# Side-chain replacements in a minibinder against a Marinobacterium phasin

The target was the phasin domain-containing protein from Marinobacterium.

Target sequence: MSANATIKTAFETVQSLVELQTSTISQSIELQKKNGEELAAFFKSNADKAKTLKTPQDLVTFNLDSSKALFEMIKAQGEAFSGLATKASEAAAAKLAK

Starting binder: MSLEEVEKLAEELFNKAKESYKKKFKELKKNFPKKGNSEKENEAILKMGEKMMDAYFEKFKGNIKEPLKEAKKEEKKEE

A model of the two together, with the target as the first chain:
Amino acid sequence: MSANATIKTAFETVQSLVELQTSTISQSIELQKKNGEELAAFFKSNADKAKTLKTPQDLVTFNLDSSKALFEMIKAQGEAFSGLATKASEAAAAKLAK
Amino acid sequence: MSLEEVEKLAEELFNKAKESYKKKFKELKKNFPKKGNSEKENEAILKMGEKMMDAYFEKFKGNIKEPLKEAKKEEKKEE
């Protein structure tokens, strides 16, 4: 195998990995945008609901429910990001195996 | 094209992709909800995303170097 053929193969693999990186960046940006939109909608909804509450008991219940919902939302967002990272790692490994 | 030229090009392509992300992330940050009761949570989400992408870039830098290591080994054999 010639040095030129080996260098050409290395260059093609690098180009493929860069294309994967670009795709992963785009997906990450879209995921972060989606996560921010979900958070904004959540707080807008909670602000609107809070306007209807009159008693201290209603405020306590609302605060507990909102805290629980926020925690679950952030957890799901972290899981989605972890899934993206896993898919990107698997794709990179496949390109390196060639 | 020489191995040195391939290495330089790979670094340039990687850095361009990283800078493209930083530019897109700056725009995302600018339009991200920052006010009211969500400010802390918005900052935490942006920081988490930034940290994860920084880690991803460091790992991917290693992935890009792997084909170059193999080409270097082949070049050294020819002495």

Every structure and outcome here was computed, with no experimental confirmation.

## Trial 1: M53Q

Binder M53, in helix 2, lay against target I25, S28 and F81. Set against the starting design, M53Q was indistinguishable in predicted binding and was not kept. Glutamine lost F81 but still reached I25 and hydrogen-bonded to S28, perhaps an even trade.

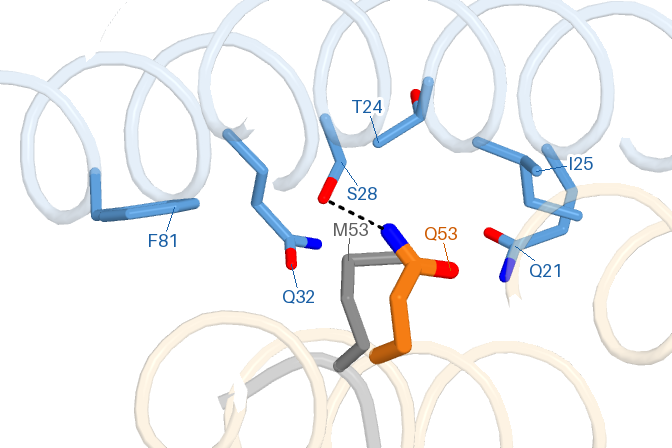
M53Q, with the old side chain gray, the new one orange, and target residues including I25, S28 and F81 blue. These views use one predicted model apiece and draw its polar contacts as dashes; the discussion ignores those that don't recur across predictions.

## Trial 2: A71I

Binder A71, in helix 2, grazed target T6 and A10. I read A71I as a loss for predicted binding. The variant could not be placed confidently on the target, possibly because branched isoleucine needed more room than the site offered.

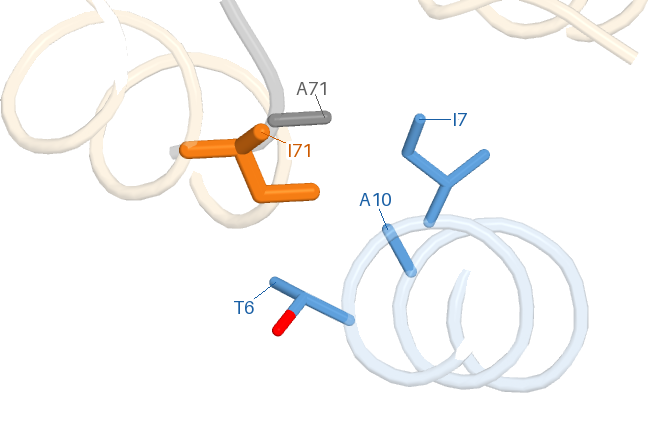
A71I beside target T6, I7 and A10.

## Trial 3: A71G

The same alanine, near target T6 and A10, became glycine. This variant showed poorer predicted binding, and its placement was uncertain. Glycine removes the methyl group and tends to loosen helices, so alanine may have balanced small size with helix stability.

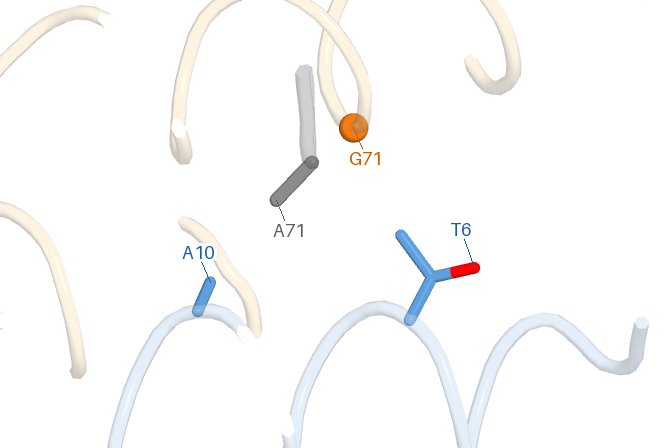
A71G beside target T6 and A10.

## Trial 4: I45V

Binder I45, in helix 2, rested on target L39. I45V matched the working design in modelled binding and was not adopted. Valine only brushed target N35, L39, I74 and Q77, while binder M52 gained target S82, which may have compensated.

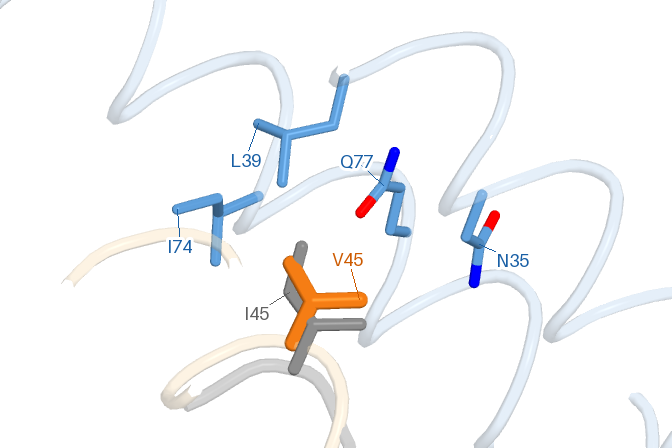
I45V among target N35, L39, I74 and Q77.

## Trial 5: S2L+V6L+I64V

Binder S2, in the opening loop, skimmed target I7; V6, in helix 1, met target F11; and I64, in helix 2, met target V14 and L17. Together the replacements were a large loss for predicted binding. No reliable arrangement emerged, so contacts could not identify the cause.

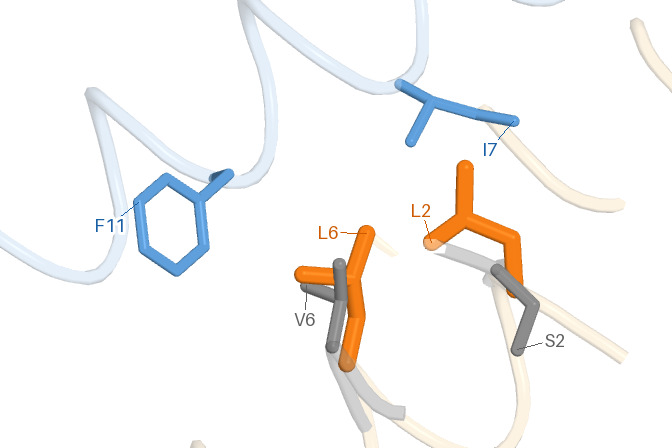
S2L and V6L near target I7 and F11.

## Trial 6: F60P

Binder F60, in helix 2, leaned on target L17 and Q21. The proline variant showed far poorer computed binding and had no dependable placement. Proline lacks the backbone NH needed for helical hydrogen bonding and probably disrupted the helix.

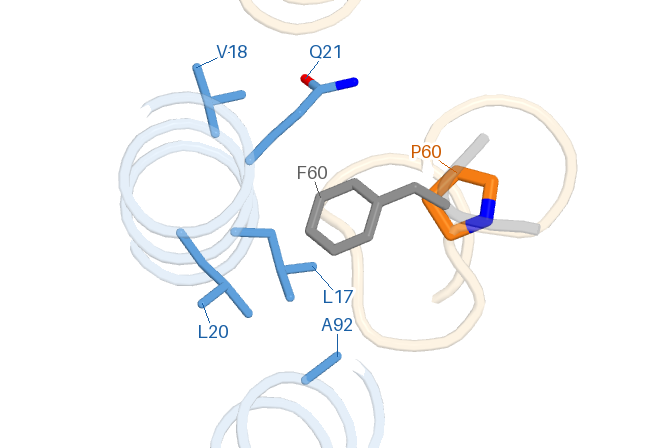
F60P overlaid on the earlier pose, near target L17, L20 and Q21.

## Trial 7: F14Y+A71L+E74V

Binder F14, in helix 1, lightly touched target Q21. In helix 2, A71 grazed target T6 and A10, and E74 rested on T6. Against the working design, predicted binding was inferior, and the variant's position was unresolved. Leucine may have crowded position 71, as suspected for isoleucine, but its effect was not isolated.

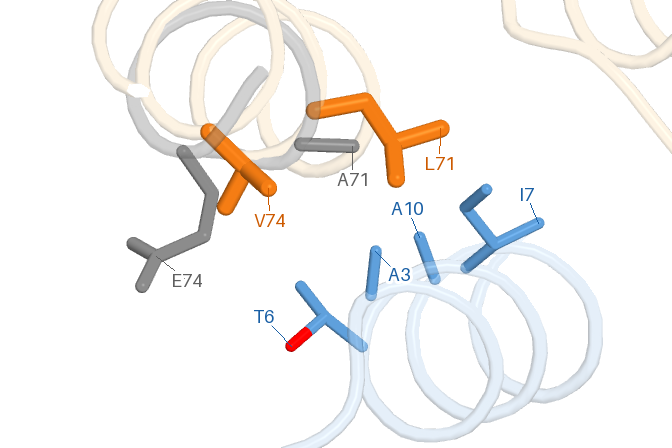
A71L and E74V near target A3, T6, I7 and A10.

## Trial 8: F32L

Binder F32, in the loop between the helices, covered target G36. To my eye, F32L was a non-event for predicted binding, and the starting sequence remained the working design. Leucine also covered G36, suggesting that this contact did not require a ring.

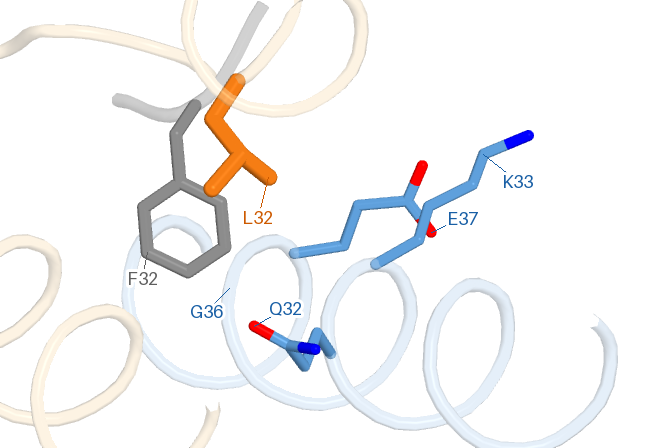
F32L beside target Q32, K33, G36 and E37.

## Trial 9: A17N+F32Y+N42M

Binder A17, in helix 1, touched target Q21; loop residue F32 covered target G36; and N42, in helix 2, met target L39. The variant showed far better predicted binding and became the working design.

Binder N17 hydrogen-bonded to target Q21 and T22 and reached I25. Binder Y32 hydrogen-bonded to the backbone of target Q32 and G36, while M42 spread across target G36, L39 and A40. The likely benefit was matched chemistry: an amide and a hydroxyl found polar partners, and flexible methionine found a nonpolar patch. The three came together, so none could take the credit alone.

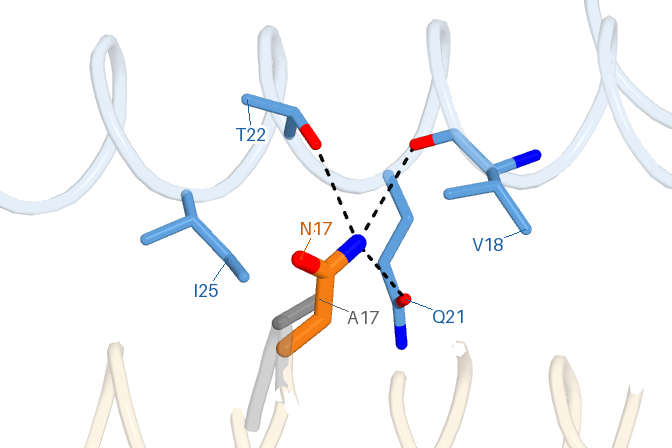
A17N among target V18, Q21, T22 and I25.

## Trial 10: F60L

Binder F60, against target L17 and Q21, became leucine. Compared with the working design, modelled binding was superior, and F60L was carried forward.

Leucine kept both partners. Binder F14 gained contact with target Q21, including a hydrogen bond involving backbone, and binder M53 reached target T24, although a few other contacts lapsed. Leucine suits a helix, unlike proline, and its smaller bulk may have let neighboring residues settle around Q21.

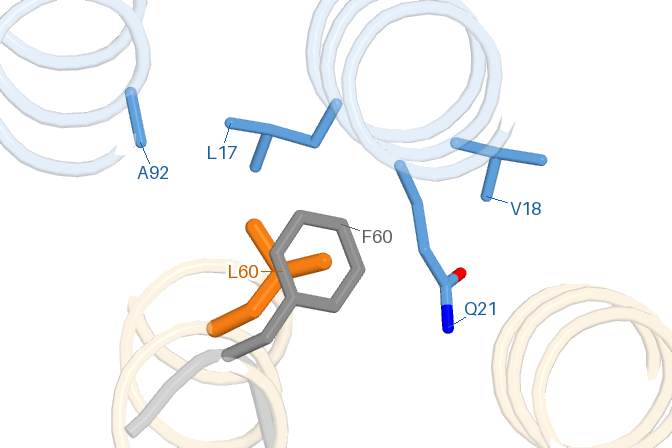
F60L among target L17, V18, Q21 and A92.

## Trial 11: V6F+N37G+E41K

Binder V6 met target F11, loop residue N37 skimmed target F43, and E41, in helix 2, lay against target F43, L70 and I74. I saw this combination as a large loss for predicted binding.

The binder shifted. Its F6 touched target F11 and V14, but its M1 and L9 lost F11 and its A10 lost V14. Binder G37 made no lasting contact, and K41 retained only target I74. Either the bulky ring or the charge reversal might have unsettled the fit, as might a looser loop.

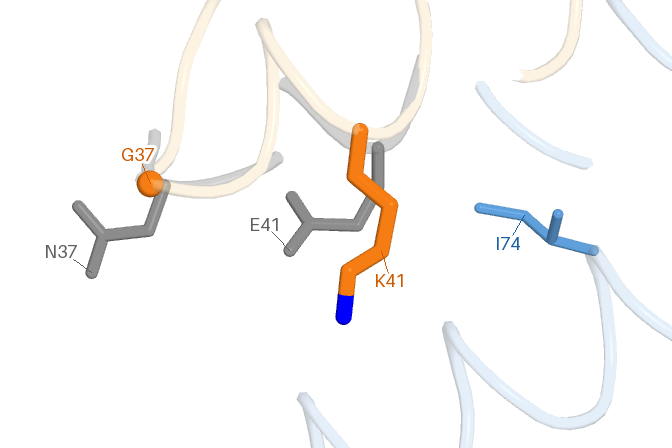
E41K and N37G with target I74, the old binder overlaid on the new pose.

## Trial 12: Y32W+G49Q+Y56I

Binder Y32 hydrogen-bonded to the backbone of target Q32 and G36. In helix 2, G49 grazed target Q32 and F81, while Y56 hydrogen-bonded to target T24 and touched A88. The variant showed much poorer computed binding.

Binder W32 kept only a contact with target G36, and I56 met target A85 instead of its former partners. Binder Q49 lay against target Q32 and F81 and hydrogen-bonded to N35. Losing both tyrosines' hydrogen bonds plausibly outweighed that gain, though the effects were not separated.

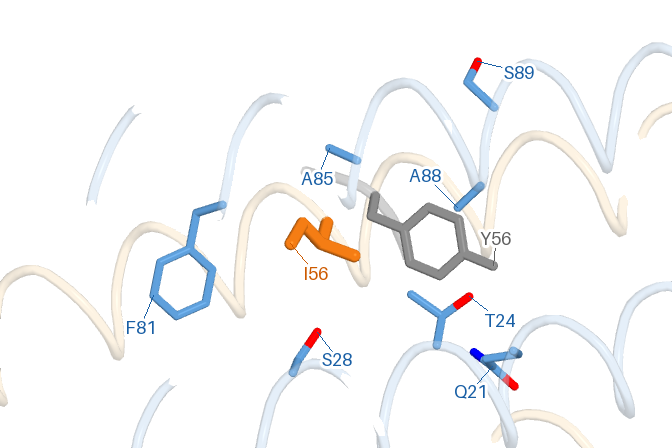
Y56I near target T24, F81, A85 and A88.

## Trial 13: Y21L+M53I+N63L

Binder Y21, in helix 1, covered target I25 and I29. In helix 2, M53 met target T24, I25 and S28, and N63 met target L96. Set against the working design, predicted binding was far inferior. No trustworthy complex emerged, so disturbed packing around target I25 was only a guess.

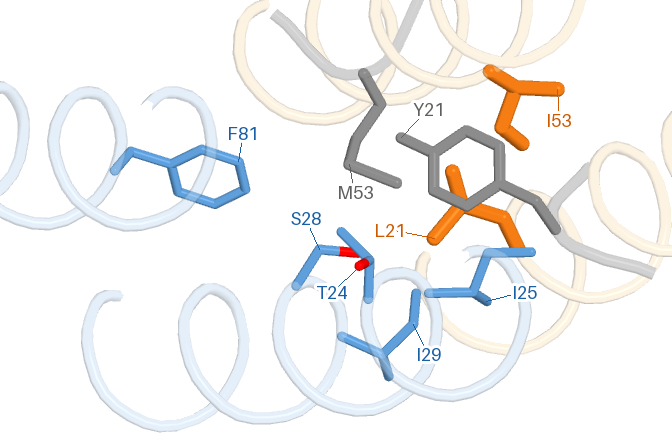
Y21L and M53I overlaid on the earlier pose, near target T24, I25, S28 and I29.

## Trial 14: V6F

Binder V6, against target F11, became phenylalanine with no accompanying replacement. This was a large loss for modelled binding, and the binder could not be positioned reliably. The ring was probably too big for the site, and it may also have contributed to the result of trial 11.

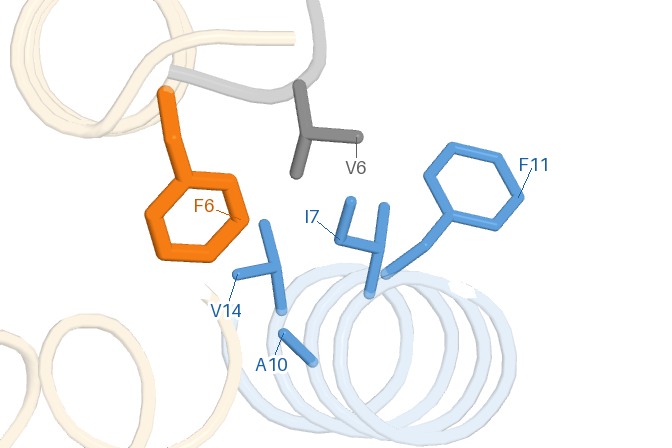
V6F overlaid on the earlier pose, near target I7, A10, F11 and V14.

## Trial 15: E75V

Binder E75, late in helix 2, brushed target A3 and I7. The valine variant showed essentially unchanged predicted binding and was not kept. Valine sat more firmly on both, but losses elsewhere, including binder A71 against target T6, may have cancelled the benefit.

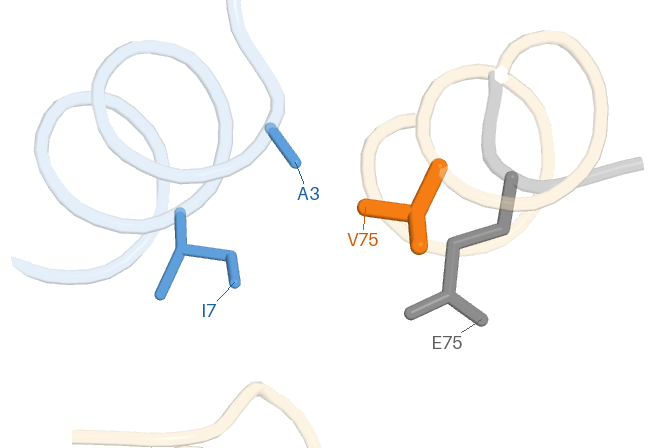
E75V beside target A3 and I7.

## Trial 16: A10W+I45M+Y56V

Binder A10, in helix 1, faced target V14. Binder I45 touched target N35 and L39 and shared a backbone hydrogen bond with Q32, while binder Y56 engaged target T24 and A88. Beside the working design, predicted binding was far inferior, with no credible placement. Crowding by tryptophan or loss of the tyrosine's hydrogen bond could have contributed, but neither was tested alone.

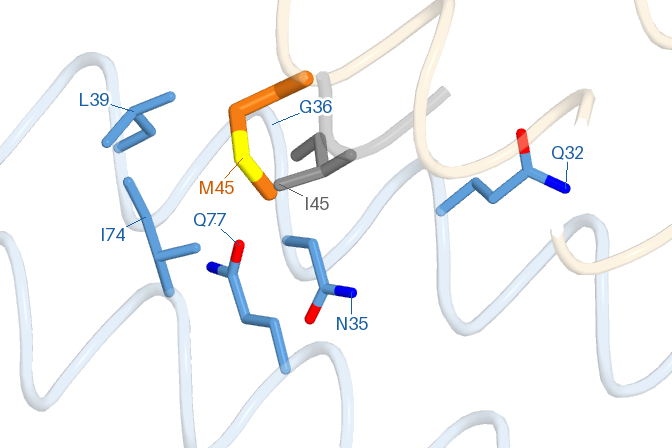
I45M near target Q32, N35, L39 and I74.

## Trial 17: E78M

Binder E78, at the end of helix 2, touched target A3 and hydrogen-bonded to its backbone. I counted E78M as a loss for predicted binding. Methionine reached target M1, S2 and A3 but gave up that bond, and binder A71 lost target T6 and I7. Extra contact at the target's tip apparently did not repay those losses.

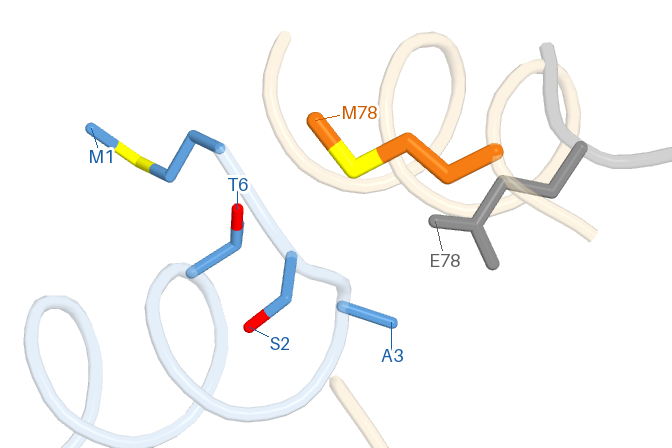
E78M beside target M1, S2, A3 and T6.

## The resulting design and what the target wanted

The best design carried A17N+F32Y+N42M+F60L and was predicted to bind far better than the start.

Final binder: MSLEEVEKLAEELFNKNKESYKKKFKELKKNYPKKGNSEKEMEAILKMGEKMMDAYFEKLKGNIKEPLKEAKKEEKKEE

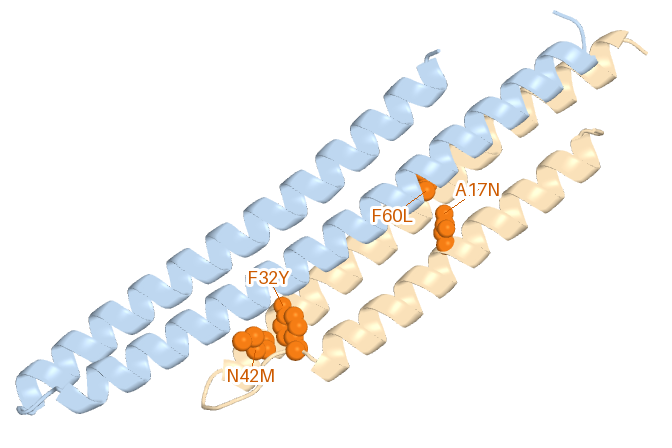
The final complex, with the target pale blue, the binder pale orange, and the side chains of A17N+F32Y+N42M+F60L as orange spheres.

The predictions favored a long, largely nonpolar face on two intact helices. Binder V6, L9, A10 and L13 followed target F11, V14 and V18, while binder Y21, M53 and F57 gathered around target I25, and binder M48 and M52 covered target F81. Leucine at binder position 60, facing target L17 and Q21, was the only improvement isolated to one replacement.

They also favored hydrogen bonds where the target offered partners. Binder N17, facing target Q21 and T22, and Y32, facing the target backbone, were favored as a set with M42 near target L39. Binder E78 was preferred over methionine, and Y56 looked worth keeping, though it was only replaced in combinations.

Binder M53Q, I45V, F32L and E75V made little predicted difference where tried. The changes to avoid, by these predictions, were a bulky ring at binder position 6, proline at 60, and either enlarging or removing the small side chain of A71.